Scientist: The residue that stands out at this site is a phenylalanine in a glycine-rich loop. It belongs to the target, a lipocalin-like domain-containing protein from Flavobacterium circumlabens, and the binder is a 75-residue minibinder.

Target sequence: MDTSKENPLNGKWNWVSSTGGFIGSTLTPASEKKTMTIEISNSTIKKYENGNLLSENTFSIKNQNSIYGDNKKMIVIENMPSQSFEIKDNKLYLNDECHDCYQSEYIRIK

Starting binder: VSERARRLVRRIRRVARELARLGQYRLTYEESGDGITLIVDYPNGFVEIVPTLSPEEFEKVERRIERLERWLRSQ

A model of the two together, with the target as the first chain:
């Protein structure tokens, strides 16, 4: 039995795109010439770039007021800016909680 | 660096201070030839490099700074 499904965020997620920035642009694996993967296991989030582990953090999920005006579920890591998230089917949307920052899309691979 | 560019630099410095105070993103700049290059560091680790080598690029940065200034006043 795969217990990694206790948290709907659990699994592996490939980076599809990020949109935002001061000038307004869409970044992709093709434009950035790199791949990124997020692996979430209960309270641990690992980020990979080109298959190399870049970071591993413990996080919690909290409902907080968003800069976009509503309460949203947040991935909260101590001493780091929060990210609001939404899961639709096999896609994970992560939004940085700052003005003109990035909104990112990931697709589940496990 | 022209007087217009010096005025834009002063606006950028003010805006960058306010963004830092609000925990947003970090703006810095470098002088590059006859213009400036804006450097934007985002919390997610992306870095955006925005040169102003043409008048059109310079005007675009000015408009985005003005928009950001208006947003800051509404905070």
């Amino acid at each position: 039995m795969d217990t990694s499904k206790e948290n709907p965020l659990n699994g592996k997620w490939n980076w599809v795109s990020s949109t935002g920035g001061f000038i307004g642009s869409t970044l992709t694996p093709a434009s950035e010439k790199k791949t990124m993967t997020i692996e979430i296991s209960n309270s641990t989030i690992k980020k990979y770039e080109n298959g190399n582990l870049l970071s591993e953090n413990t996080f919690s999920i909290k409902n907080q007021n968003s800069i976009y005006g509503d309460n949203k579920k947040m991935i909260v890591i101590e001493n780091m800016p929060s990210q609001s998230f939404e899961i639709k089917d096999n896609k994970l949307y992560l939004n940085d909680e700052c003005h003109d920052c990035y909104q990112s899309e990931y697709i589940r691979i496990k | 660096v022209s007087e217009r560019a010096r005025r834009l630099v002063r606006r950028i410095r003010r805006v960058a201070r306010e963004l830092a105070r609000l925990g947003q993103y970090r703006l810095t700049y470098e002088e590059s030839g006859d213009g400036i290059t804006l450097i934007v560091d985002y919390p997610n680790g992306f870095v955006e490099i925005v040169p102003t080598l043409s008048p059109e690029e310079f005007e675009k940065v000015e408009r985005r700074i003005e928009r950001l200034e208006r947003w800051l006043r509404s905070q």

How do they meet?

Colleague: Every structure and binding outcome here comes from computational prediction, not measurement. That phenylalanine is the target's F22, which with neighbouring I23 lies against the binder's strands and second helix. The binder also reaches the target's sheet around W15 and Y102, and a second target loop spanning E97 to C101.

Scientist: The first trial is I65L, in the binder's second helix. Is weaker binding predicted than with the starting design?

Colleague: No, better binding is predicted, and I65L becomes the running best. The contacts don't explain the gain: isoleucine rests against target F22, leucine only grazes it, and binder R64 loses its hydrogen bond to the backbone of target I23. Leucine generally suits helices better, which may help.

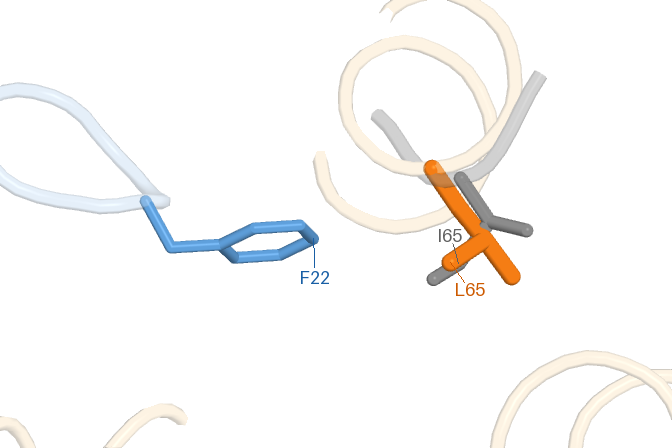
I65L beside target F22, with the old side chain gray, the new one orange and target residues blue. Throughout, dashed lines are the polar contacts of just the one model drawn; the text goes by what most predictions agree on, which may be fewer bonds.

Scientist: Is the variant with Y42E and E48I, on the second and third strands, predicted to bind more tightly or more loosely than the running best?

Colleague: Far more loosely, with no reliable pose predicted. Binder Y42 lies against target G21, C101 and Y102 and hydrogen-bonds to the F22 backbone, while binder E48 bonds to the backbone of target F22 and I23. Glutamate lacks tyrosine's ring and isoleucine's side chain cannot hydrogen-bond, so either could be responsible.

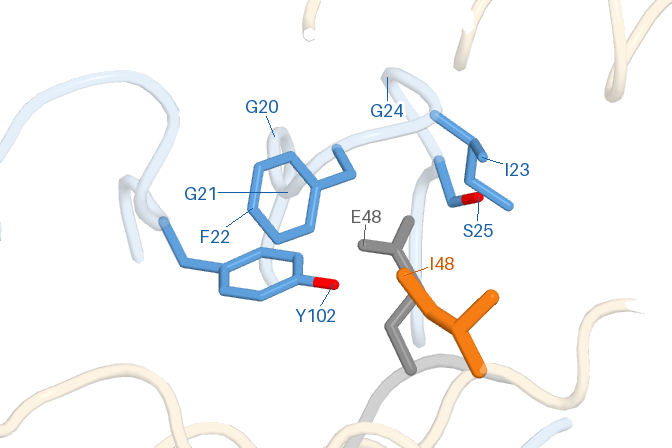
E48I near target G21, F22, I23 and Y102.

Scientist: What does L38F, on the second strand, do to the interaction?

Colleague: It loosens it in the prediction. Leucine sits against target F22, whereas phenylalanine finds no lasting contact, although binder L68 now meets target H99. The larger, rigid ring probably fits this space poorly.

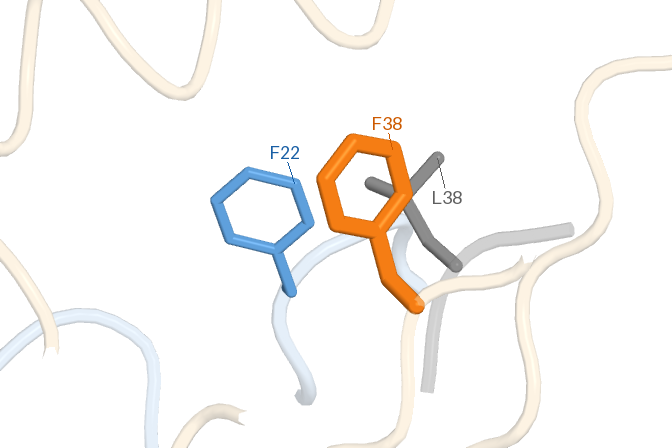
L38F beside target F22.

Scientist: Would one expect Y42A to bind less well than the running best?

Colleague: Yes, much weaker binding is expected. Alanine just brushes target Y102, giving up the tyrosine's packing and its hydrogen bond. Binder Y25 and V40 pick up contacts with target D100 and F22 respectively, but binder E48 loses its packing on target I23. This single mutation suggests that the tyrosine is an anchor, filling the space between the two target loops.

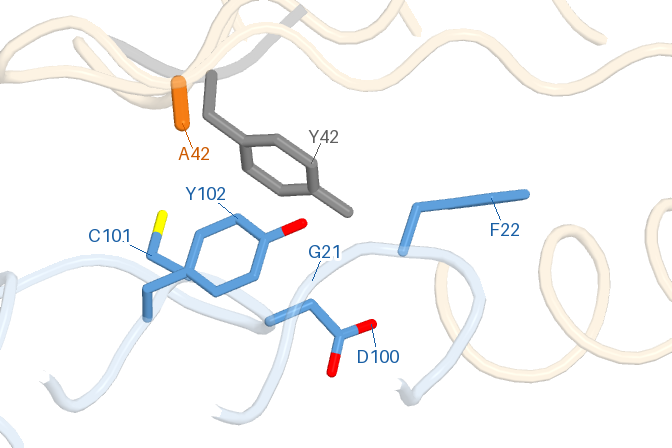
Y42A among target G21, F22, D100, C101 and Y102.

Scientist: Is the combination of L38Y, P43T and R67Q a tighter or looser binder in the model?

Colleague: Much looser, and the model settles on no placement. In the running best, binder L38 meets target F22, the loop residue P43 nestles against target P81 and C98, and R67 in the second helix skims target D100. Another ring at 38 is suspect after L38F, but these mutations cannot be separated.

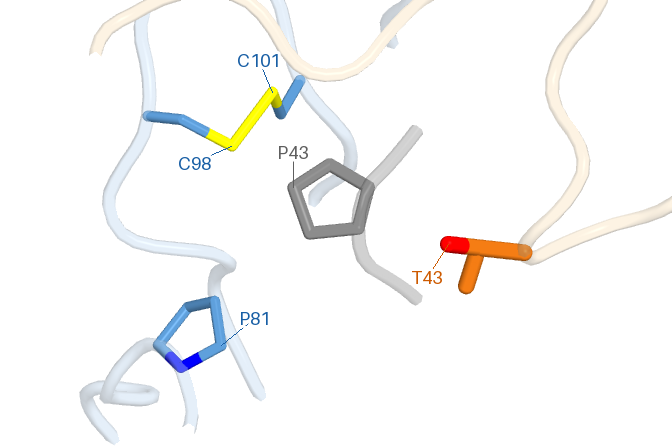
P43T laid onto the earlier design's pose, near target P81, C98 and C101.

Scientist: Say what L27M, on the binder's first strand, does to the interaction.

Colleague: It is predicted to tighten it, so L27M joins I65L in the running best. The leucine has no stable target contact, but methionine reaches F22. Binder L65 now also rests against that ring, while binder E48 no longer does. A longer, flexible hydrophobic chain plausibly completes the pocket around the phenylalanine.

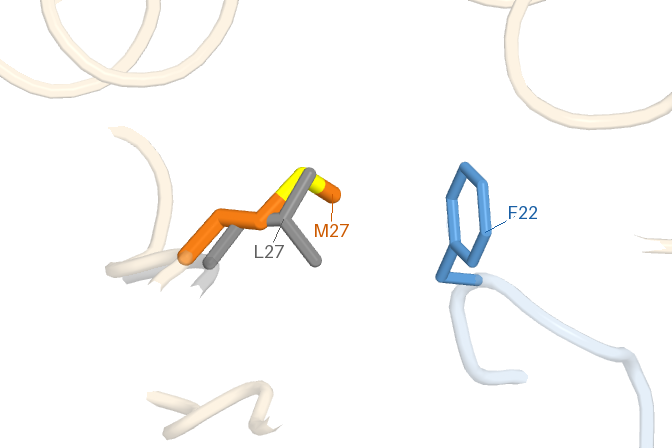
L27M beside target F22.

Scientist: Is weaker binding expected from E48R together with K60E, in the second helix?

Colleague: Yes, weaker binding is predicted. Binder E48 touches target G21 and I23 and bonds to that loop's backbone; arginine instead lies along target L27 and forms a salt bridge with target E32. Binder K60 leans on target I23, which glutamate hardly reaches, and binder R67 loses a salt bridge to target D100. The losses appear to outweigh the gains, though neither mutation is isolated.

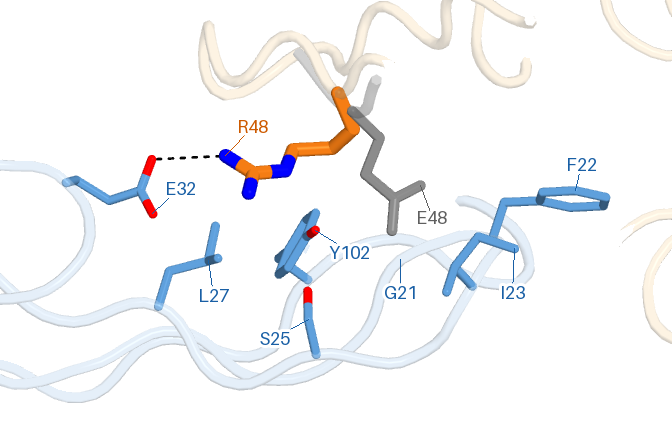
E48R with target G21, F22, I23, L27 and E32.

Scientist: Is N44S, in the loop between the second and third strands, predicted to be tighter or looser?

Colleague: Neither; predicted affinity about matches the running best, which stays unchanged. Asparagine and serine both hydrogen-bond to target D96, and binder E48 regains its contact with target F22. Either small polar side chain seems adequate here.

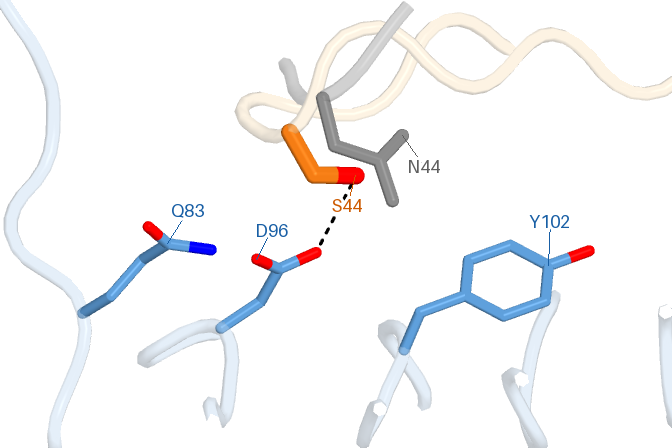
N44S near target Q83, D96 and Y102.

Scientist: What do Y25I, E48R and L53D do together?

Colleague: They tighten the predicted interaction, and all three carry forward. Binder R48 again trades the loop backbone for target L27 and E32, whose negative charge suits it. In a binder loop, Y25 rests on target C101, while isoleucine only lightly touches that region and target F22. Position 53, in another loop, has no persistent contact either way. Binder P43 gains target C101, binder R64 recovers its bond to the target I23 backbone, and binder R67 loses its salt bridge. No mutation earns the credit alone, and the effect of E48R may depend on its company.

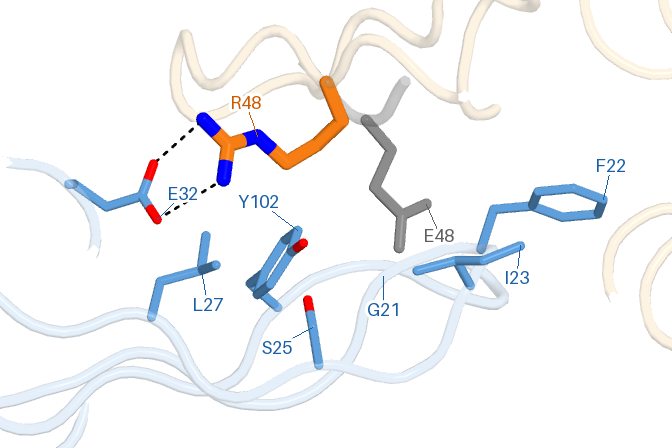
E48R with target F22, I23, L27, E32 and Y102.

Scientist: Would one expect V50N, on the third strand, plus K60E to bind less well than this running best?

Colleague: Yes, far weaker binding is expected, with no dependable pose. Binder V50 and K60 both press against target I23, and the lysine now also hydrogen-bonds to its backbone. Both mutations alter the surroundings of that isoleucine, so this trial cannot tell them apart.

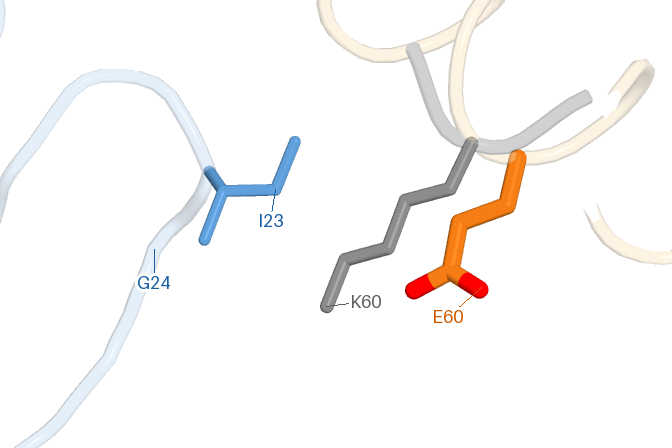
K60E laid onto the earlier design's pose, beside target I23 and G24.

Scientist: And is V50N alone tighter or looser in the prediction?

Colleague: Far looser, again without a trustworthy pose, so V50N is enough to account for the previous result. Valine offers target I23 a hydrophobic surface and favors strands. Asparagine is polar and a poorer strand former, and either property could matter.

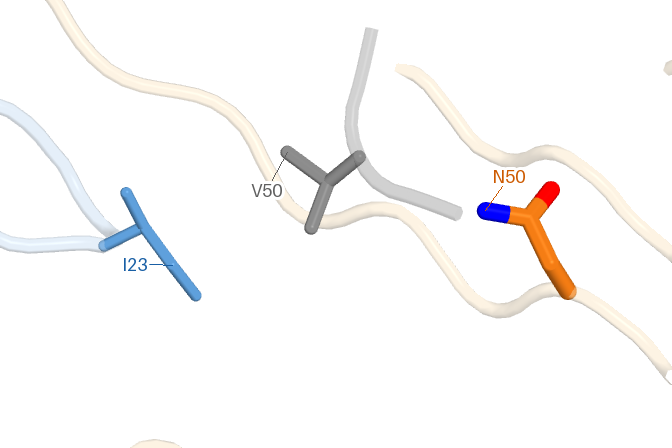
V50N laid onto the earlier design's pose, beside target I23.

Scientist: Say what A20I, F46L and K60E do to the interaction.

Colleague: They loosen it greatly in the model, leaving the placement uncertain. Binder A20, in the first helix, has no regular target contact, and K60 holds target I23. Binder F46, on the third strand, spreads across target W15, S18, L27, M36 and Y102. Shrinking it is a plausible cause, but the other mutations could contribute.

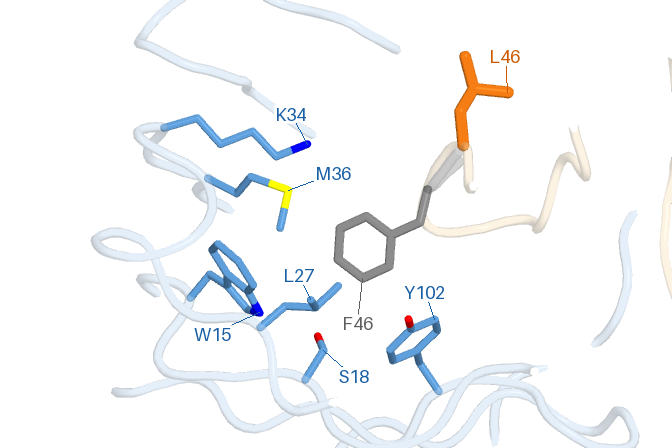
F46L laid onto the earlier design's pose, among target W15, S18, L27, K34, M36 and Y102.

Scientist: Is weaker binding predicted for P55D, at the start of the second helix?

Colleague: Yes, much weaker binding is predicted, and no clear pose emerges. The proline makes no steady contact with the target, so contacts offer no explanation. Its rigidity may help position the helix, but that is conjecture.

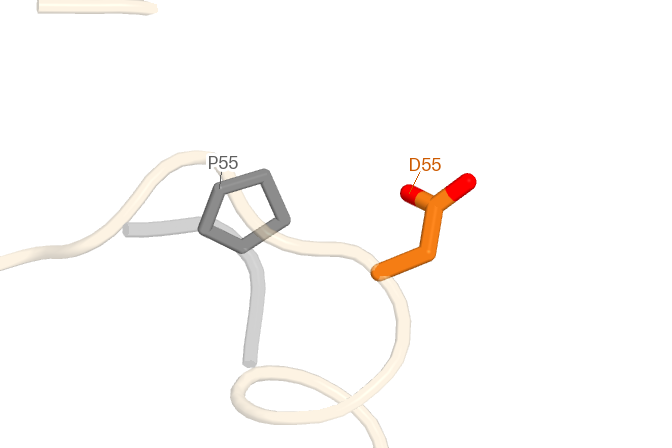
P55D laid onto the earlier design's pose, with no target residue close enough to be drawn.

Scientist: Is F46L by itself a tighter or looser binder in the model?

Colleague: Much looser, with no convincing pose, so it needs no help from A20I or K60E. Leucine is hydrophobic too, but the largely nonpolar patch around target W15, M36 and Y102 seems to need the broad, flat face of a ring.

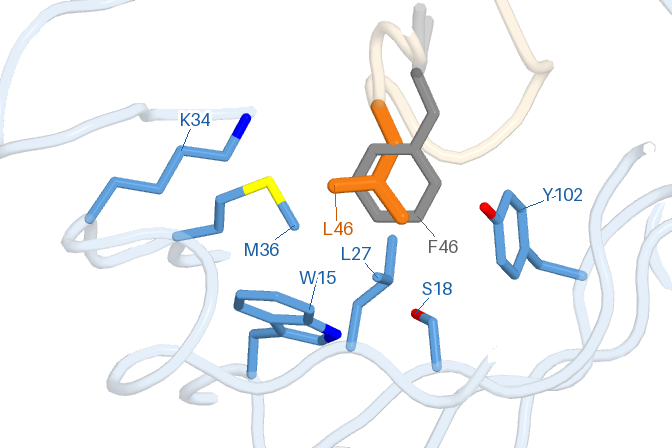
F46L among target W15, S18, L27, K34, M36 and Y102.

Scientist: What do I25F, M27G and N44M do to the interaction?

Colleague: They are predicted to loosen it sharply, and the pose is unresolved. Glycine removes the binder methionine that reaches target F22, and methionine at 44 gives up the polar group that bonds to target D96. Phenylalanine adds bulk where binder I25 only skims target F22 and H99 to C101. The blame cannot be divided.

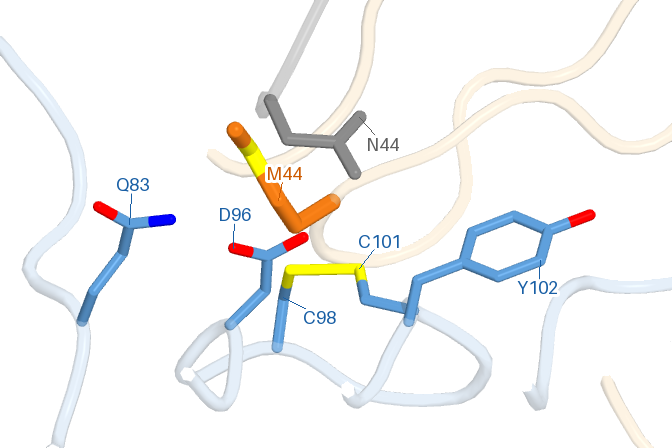
N44M laid onto the earlier design's pose, near target Q83, D96, C98, C101 and Y102.

Scientist: Would one expect L38K with F46I to bind less well?

Colleague: Yes, far weaker binding is expected, without a credible pose. Lysine brings a charge to the position beside target F22, and isoleucine removes the ring that covers target W15 and its neighbours. The latter echoes F46L, though either mutation could do harm.

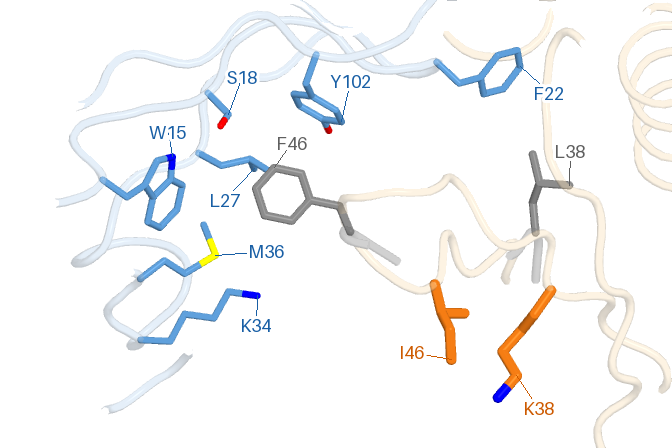
F46I and L38K laid onto the earlier design's pose, near target W15, F22, L27, M36 and Y102.

Scientist: Is I25D with V61L, in the second helix, predicted to be tighter or looser?

Colleague: Far looser, with no settled placement. Binder I25 only grazes target F22 and H99 to C101, and binder V61 only grazes target F22 and I23, so lost contacts explain little. Aspartate might repel target D100, or leucine might crowd the helix.

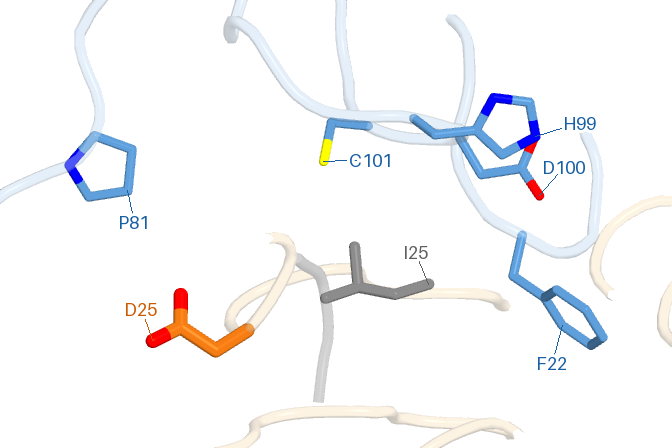
I25D laid onto the earlier design's pose, near target F22, P81, H99, D100 and C101.

Scientist: Say what L68K, also in the second helix, does to the interaction.

Colleague: It loosens it greatly in the prediction. The leucine rests on target F22. Lysine instead lies against target H99 and D100, with a hydrogen bond to the first and a salt bridge to the second, while binder W71 loses its own bond to H99. Those new polar contacts apparently cannot repay the loss of hydrophobic cover on the phenylalanine.

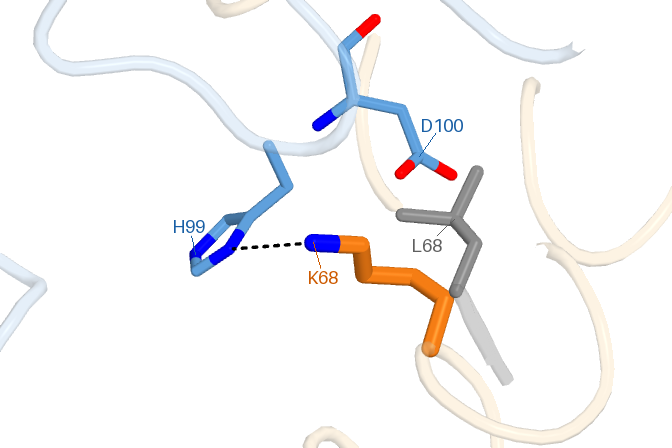
L68K near target H99 and D100, with the old binder laid onto the new pose.

Scientist: Is weaker binding expected from N44S together with K60E?

Colleague: No, better binding is predicted, and both mutations are kept. The contacts don't show why. Binder N44 touches and hydrogen-bonds to target D96, whereas serine only brushes D96 and Y102, and binder E60 gives up the lysine's hydrogen bond and most of its contact with target I23. N44S alone makes little difference on an earlier design, and K60E never appears alone, so the gain belongs to the pair in this setting.

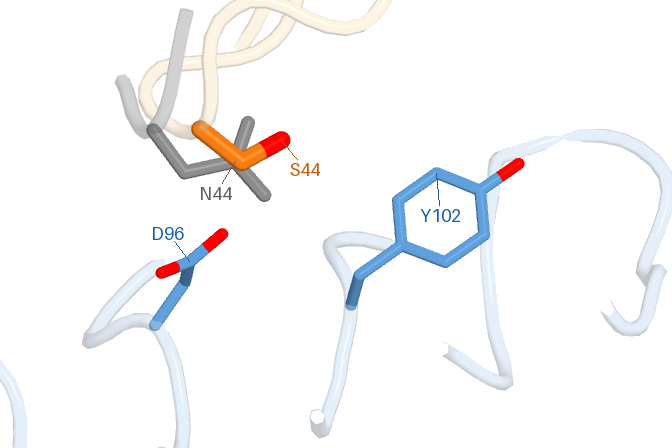
N44S beside target D96 and Y102.

Scientist: Which design is best overall?

Colleague: That last one, carrying Y25I, L27M, N44S, E48R, L53D, K60E and I65L. It is predicted to bind far better than the start, and its modelled interface is confident.

Final binder: VSERARRLVRRIRRVARELARLGQIRMTYEESGDGITLIVDYPSGFVRIVPTDSPEEFEEVERRLERLERWLRSQ

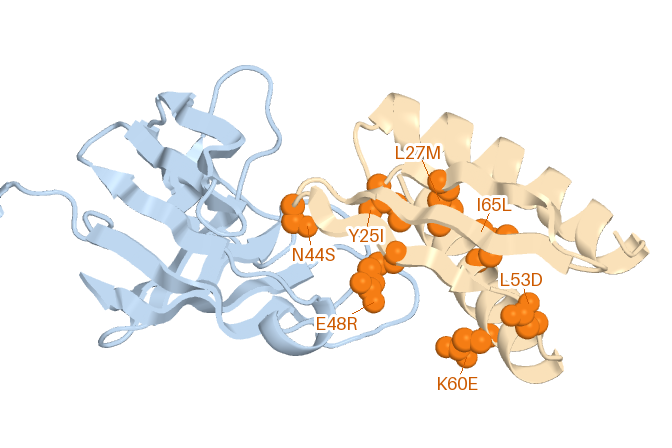
The whole final complex, with the target pale blue, the binder pale orange and side chains that differ from the start as orange spheres.

Scientist: So what does this target want from a binder?

Colleague: The predictions favor a hydrophobic pocket for target F22, built from binder M27, L38, L65 and L68, with V50 against target I23 and R64 bonding to the backbone of both target residues. They favor two aromatic anchors on the binder: Y42 between the target's loops, and F46 over the patch around target W15, M36 and Y102.

At the rim of the best design, binder Q24 and W71 hydrogen-bond to target H99, binder P43 meets target P81 and C98, and binder R48 pairs with target E32, though none is tested alone. Binder position 44 accepts either asparagine or serine near target D96.

The predictions disfavor shrinking either anchor, putting a ring at binder position 38, making 50 polar, or replacing P55 with aspartate. They also disfavor trading leucine for lysine at 68, where keeping target F22 covered appears to be worth more than a new salt bridge.